# Side-chain changes in a minibinder against a phage tail assembly chaperone

The target was a phage tail assembly chaperone from Caulobacter, or possibly one domain of it. Its site was mostly helical, with aromatic side chains and alanines bordered by charged residues.

Target sequence: MVGRERLPPGQPQFRDRRAGHHGVEQPRKFYAGQVRGLIAHAREQFELAGRQDDGEPLRVHLESLARQGDPEATWRLANPPPLSPYVAHLWAWYADLCQTRQSGGFGPSRLSRLEIQAWERDEGVRLEPWERRALVALDAEHLLTMTAPAKGG

Starting binder, 67 residues: ETLRARARRDVRRVMRLSENYRAAVREGDPEGAERAFAPLAAELETLAAQGGEFQRGLFLSINGEDD

Backbone model:
């Protein structure tokens, strides 16, 4: 009998073709794809924040081009990779975690397991293992952007 | 009111709606999960329709900047 964990209405249907109601593997593949979409969304936002040769964020340059009628800049600003409802809470939670990020003497530090656990207690949140991995991946991507050399344009 | 402050309010709403959904899933309540998912998805659609205001406000919050 299907004891399959029901996924929300917008999710791909996960059919259990065998006995055992073991769609756990399939839901994990679904969420892995959702997390990749989250990272794509985040990478665009982090890139738009990247400082250019003149010290201004890339977003500022694209906004100037869009005001001049550049269709590519206009499209890019209007069409970021979408933020899926299945993972939007992770983007929001990451934003909240970042407000308390500790900084080492040599630049920003990765969010530690202890910081995340303290946040969980403060917010009354219990992260699933896949959610914790997604937050760590977001943080890794963000720190790469913050430590990357300024783009030449 | 700043974009960052609006985004923070919207983030708290998304967090509440998400927890309702996650709790129903954790309890094995598929009908409850469906009921909880609908308002979450609708809120995200509403935020997306703001022409990027939510994304900009959230980004400022992530970087600790104020607009």
């Amino acid at each position: 009998m299907v004891g399959r964990e029901r996924l929300p209405p917008g999710q791909p249907q996960f059919r259990d073709r065998r006995a055992g109601h073991h769609g756990v593997e399939q839901p994990r593949k679904f969420y892995a794809g959702q997390v990749r979409g989250l990272i794509a969304h985040a990478r665009e936002q982090f890139e738009l924040a990247g400082r250019q040769d003149d010290g201004e964020p890339l977003r500022v340059h694209l906004e100037s081009l869009a005001r001049q009628g550049d269709p590519e800049a206009t499209w890019r600003l209007a069409n970021p990779p979408p933020l899926s409802p299945y993972v939007a809470h992770l983007w929001a939670w990451y934003a909240d975690l970042c407000q308390t990020r500790q900084s080492g003497g040599f630049g920003p530090s990765r969010l530690s397991r202890l910081e995340i656990q303290a946040w969980e207690r403060d917010e009354g949140v219990r992260l699933e293992p896949w959610e914790r991995r997604a937050l760590v991946a977001l943080d890794a991507e963000h720190l790469l952007t913050m430590t990357a050399p300024a783009k030449g344009g | 009111e700043t974009l960052r402050a609006r985004a923070r309010r919207d983030v708290r709403r998304v967090m509440r709606l998400s927890e309702n959904y996650r709790a129903a899933v954790r309890e094995g309540d598929p009908e409850g999960a469906e009921r909880a998912f609908a308002p979450l998805a609708a809120e995200l659609e509403t935020l997306a329709a703001q022409g990027g205001e939510f994304q900009r406000g959230l980004f400022l919050s992530i970087n600790g900047e104020d607009d």

All structures here were modeled, so every contact and binding effect is a prediction rather than a measurement.

At the start, binder helix 1 lay against target His89, Ala92 and Trp93, and helix 2 against target Pro85, Tyr86 and Ala88. Helix 3 covered a patch that included target Ala49, Trp91, Tyr94 and Ala95.

1. Leu40→Ala was flagged as a possible loss of affinity relative to the starting design. The leucine, in binder helix 2, had only grazed target Pro85, and the variant could not be placed reliably on the target. So light a contact hardly explained the loss; leucine may also have supported the binder's own fold.

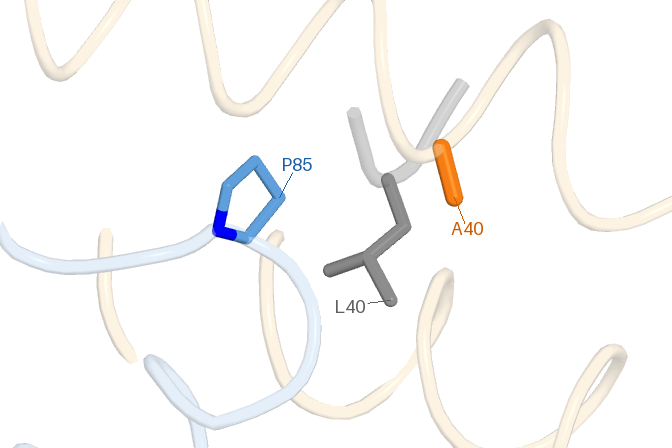
Leu40→Ala beside target Pro85, with the old side chain gray, the new one orange and the target blue. These views use one predicted model apiece and draw its polar contacts as dashes; the text follows the consensus of the predictions, so the two can differ.

2. With Leu40→Phe, the binder was predicted to bind far worse. The glancing contact with target Pro85 again gave way to an uncertain pose. Since both a smaller and a larger side chain fared worse, the position probably needed something of leucine's size and shape, and Leu40 stayed.

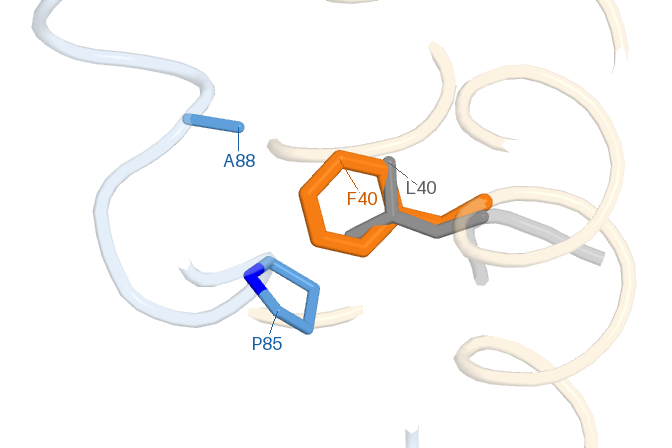
Leu40→Phe with target Pro85 and Ala88.

3. The Ile62→Tyr variant bound less strongly than the running best in the model. In binder helix 3, isoleucine had nestled against target Trp91, Tyr94, Ala95 and Cys98. Tyrosine gave no dependable pose, perhaps because its long ring and hydroxyl fitted this nonpolar patch poorly. Isoleucine was retained.

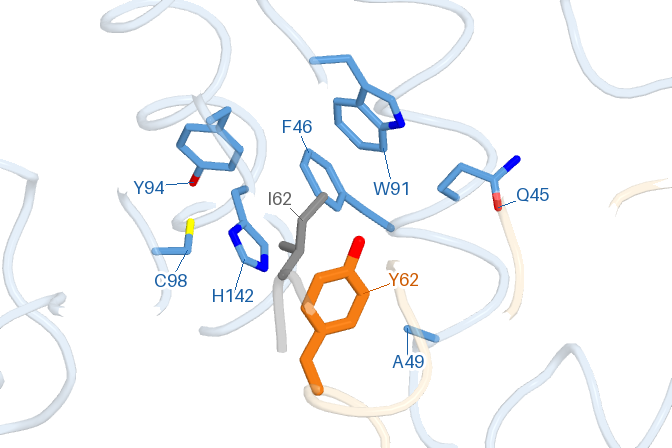
Ile62→Tyr laid onto the earlier design's pose, with target residues including Trp91, Tyr94, Cys98 and His142.

4. Predicted binding after Arg22→Lys was worse than that of the running best. From binder helix 1, arginine had rested on target His89 and Trp93, hydrogen-bonded to the backbone of target Arg126 and formed a salt bridge with target Glu131. The lysine variant had no well-defined placement and was dropped. Charge alone seemed insufficient, plausibly because arginine's flat guanidinium group can engage several partners at once.

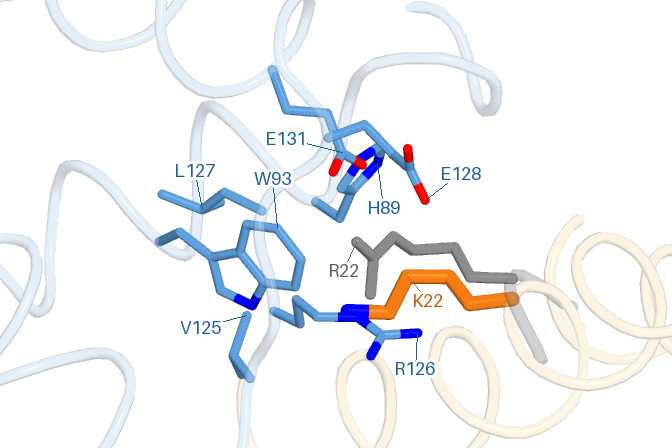
Arg22→Lys laid onto the earlier design's pose, near target His89, Trp93, Arg126 and Glu131.

5. Introducing Ser61→Ile was predicted to raise binding greatly. Serine in binder helix 3 had hydrogen-bonded to target Gln99, whereas isoleucine packed against both that glutamine and target Ala95. Burying nonpolar surface was probably worth more than a hydrogen bond for which water could compete. This variant became the running best.

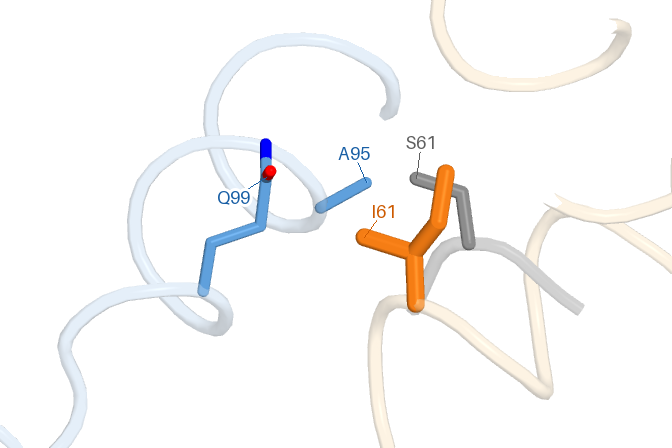
Ser61→Ile with target Ala95 and Gln99.

6. Against the target, the Phe37→Gly variant was computed to perform far worse than the running best. The ring in binder helix 2 had covered Pro85 and Tyr86 in a target loop, and glycine kept no lasting contact. Lost aromatic packing was the likely cost, possibly compounded by glycine's tendency to loosen helices. Phe37 was kept.

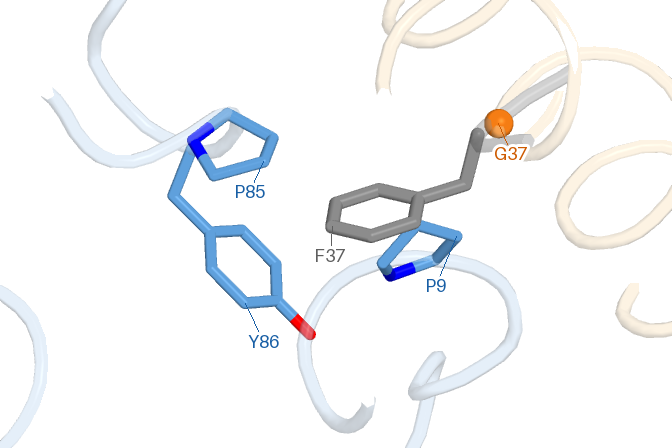
Phe37→Gly with target Pro9, Pro85 and Tyr86.

7. Asn63→Met was flagged for a predicted loss of affinity and was not adopted. Asparagine in binder helix 3 had hydrogen-bonded to target His142; methionine instead lay against target His142 and Met146. Unlike the exchange at binder position 61, this one apparently gave up a polar bond worth more than the packing it gained.

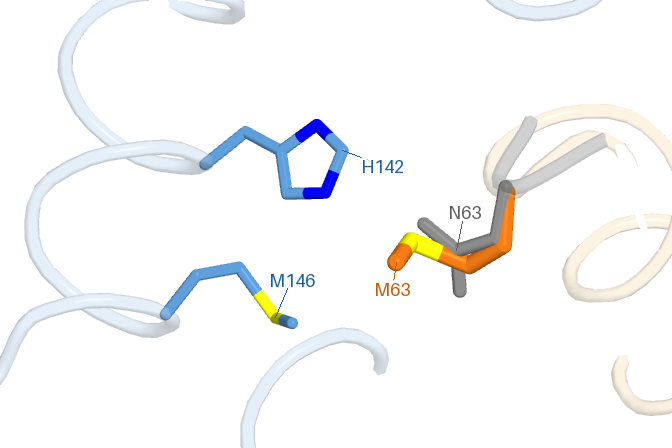
Asn63→Met with target His142 and Met146.

8. Once Tyr21→Phe was made, the binder was expected to bind better. Tyrosine in binder helix 1 had touched target Pro8 and Tyr86, while phenylalanine touched target Leu7 and Tyr86. Elsewhere, binder Arg26 gained a salt bridge with target Glu128, and binder Val14 and Ile61 lost contact with target Ala88 and Ala95, respectively. Removing the hydroxyl may have made the ring easier to bury, although these other changes blurred the cause. The mutation was carried forward.

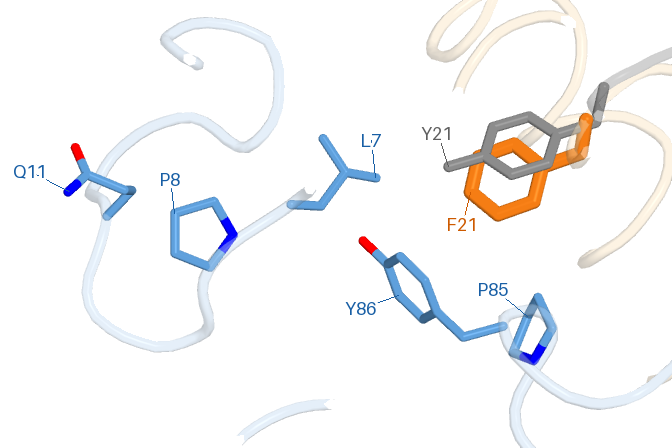
Tyr21→Phe with target residues including Leu7, Pro8 and Tyr86.

9. The Arg13→Glu variant was modeled to bind about as strongly as the running best. Neither side chain in binder helix 1 held a steady target contact, which may explain why reversing the charge mattered little. The pose shifted and binder Val14 regained target Ala88 without evident benefit, so Arg13 remained.

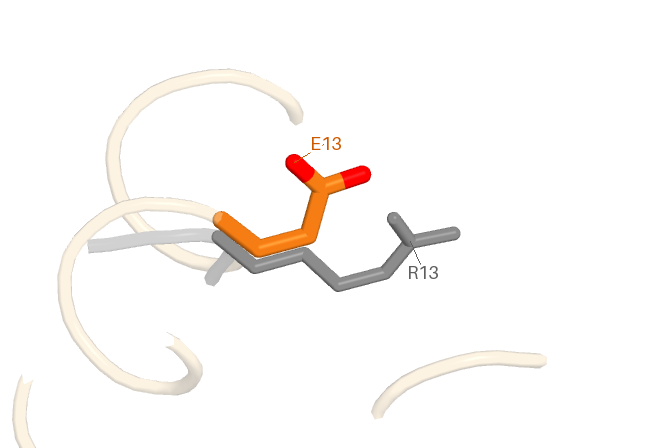
Arg13→Glu, with no target residue close enough to be drawn.

10. Computed binding after Phe59→Met was better than that of the running best. Phenylalanine in binder helix 3 had met only target Ala49. Methionine kept that contact and also reached target Gln45, Phe46 and Trp91, suggesting that a flexible chain followed this surface better than a rigid ring. Met59 joined Ile61 and Phe21 in the running best.

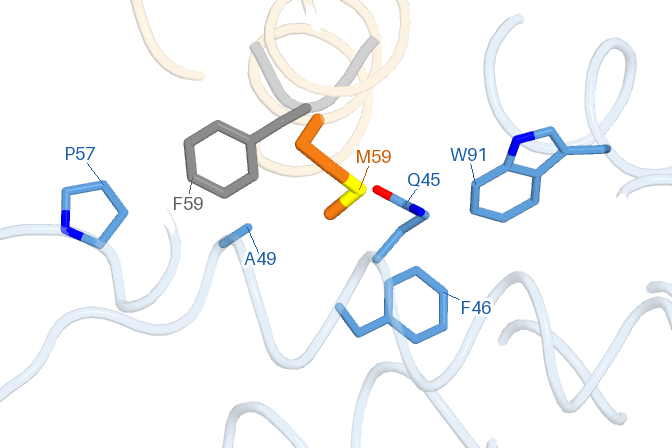
Phe59→Met among target Gln45, Phe46, Ala49, Pro57 and Trp91.

11. Introducing Glu45→Ile was predicted to leave binding essentially intact. Neither residue at this position in binder helix 2 engaged the target consistently, so the added nonpolar surface presumably had nothing stable to cover. The glutamate was left in place.

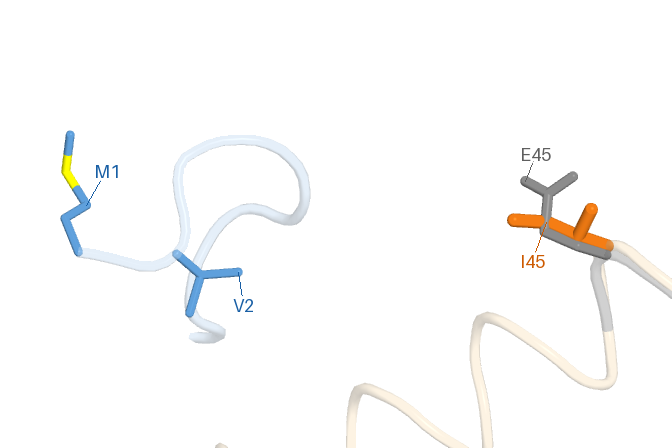
Glu45→Ile with target Met1 and Val2.

12. The Met59→Lys variant performed far worse than the running best in the predictions. Methionine had fitted among target Gln45, Phe46, Ala49 and Trp91, but lysine yielded no trustworthy pose. Both side chains are long and flexible, so the likely penalty was placing a charge against a largely nonpolar surface. Met59 stayed.

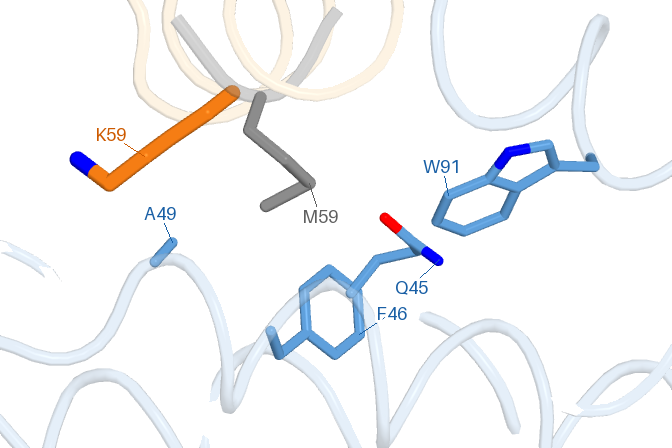
Met59→Lys with target Gln45, Phe46, Ala49 and Trp91.

13. Gly28→Ile was flagged as making little difference to predicted affinity. This binder loop position had no persistent target contact before or after the mutation. The extra bulk seemed to be tolerated without contributing, and it was not carried forward.

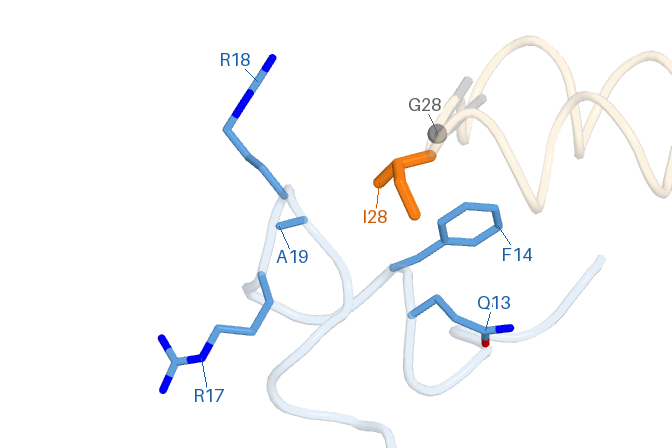
Gly28→Ile with target Gln13, Phe14, Arg17, Arg18 and Ala19.

14. With Phe21→Trp, the binder was expected to bind about equally well. Tryptophan preserved the packing against target Tyr86 and added a hydrogen bond to the backbone of target His22. The pose shifted, bringing binder Arg22 onto target His89 and binder Val25 onto target Val24. However, binder Val14 left target Ala92, binder Ser18 left target His89, and binder Arg22 lost its bond to the backbone of target Arg126. Gains and losses appeared to cancel, and Phe21 was retained.

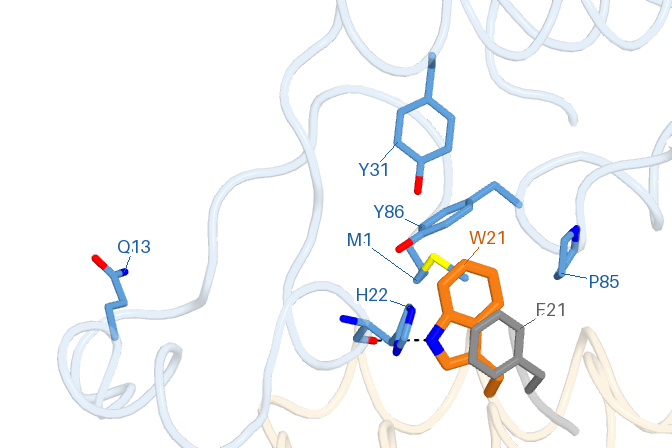
Phe21→Trp with target residues including His22, Tyr31 and Tyr86.

15. The Gly52→Asp variant bound about as strongly as the running best in the model. Glycine in this binder loop had just brushed target Arg59. Aspartate packed against that arginine and formed a salt bridge with it, but also came close to the negative charge of target Glu63. Repulsion may have offset the attraction, and the running best was unchanged.

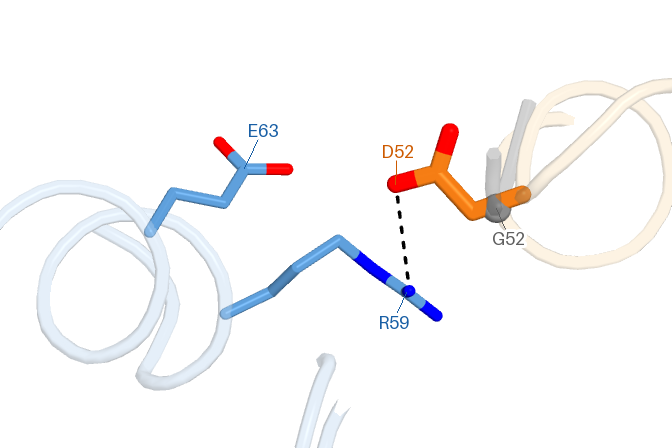
Gly52→Asp with target Arg59 and Glu63.

16. Predicted binding after Ser18→Gln was far worse than that of the running best. Serine in binder helix 1 had sat against target His89. Glutamine kept that packing and added hydrogen bonds to the same histidine and to the backbone of target Pro85, so the contacts did not explain the loss. Crowding by the longer side chain was one possibility. Serine was kept.

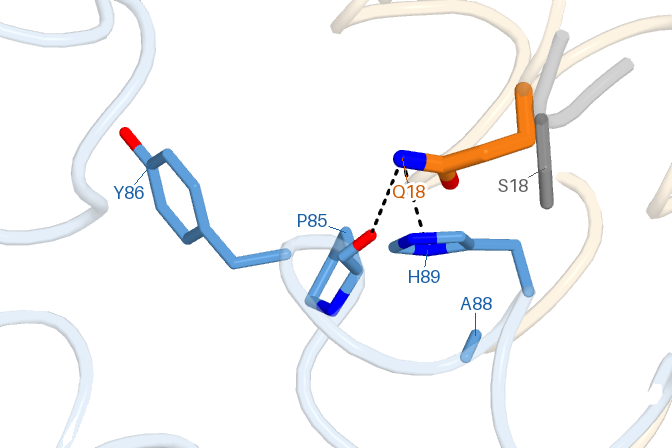
Ser18→Gln with target Pro85, Tyr86, Ala88 and His89.

The best design overall carried Tyr21→Phe, Phe59→Met and Ser61→Ile, and was predicted to bind far better than the starting design, with a confidently modeled interface.

Final sequence: ETLRARARRDVRRVMRLSENFRAAVREGDPEGAERAFAPLAAELETLAAQGGEFQRGLMLIINGEDD

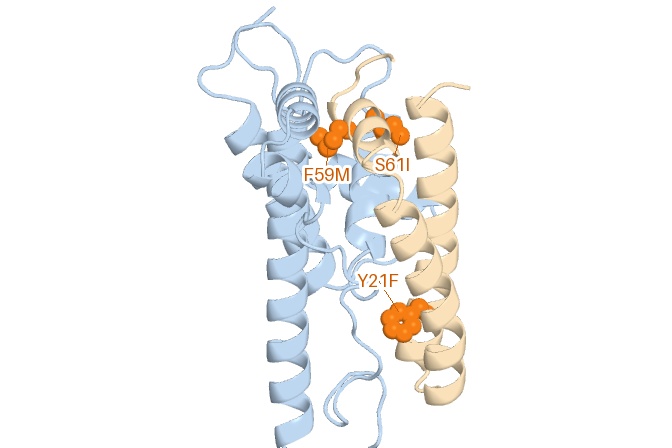
The final complex, with the target pale blue, the binder pale orange and the side chains that differ from the start as orange spheres.

Against this target, the predictions favor well-fitted nonpolar side chains on binder helix 3: flexible methionine at 59 against target Phe46, Ala49 and Trp91, isoleucine at 61 against target Gln99, and isoleucine at 62 against target Trp91, Tyr94 and Ala95. Around the target's Pro85 and Tyr86, they favor aromatic rings at binder positions 21 (phenylalanine or tryptophan) and 37 (phenylalanine), with leucine at 40. The preferred polar residues are a small serine at 18 beside target His89, arginine at 22 for target Glu131 and the Arg126 backbone, and asparagine at 63 for target His142.

The predictions disfavor lysine at binder positions 22 and 59, the bulkier replacements tried at 18, 40, 62 and 63, and cutting back the side chains at 37 or 40. They offer little reward for changing positions without steady target contact, such as 13, 28 and 45, or for a salt bridge that also brings like charges together.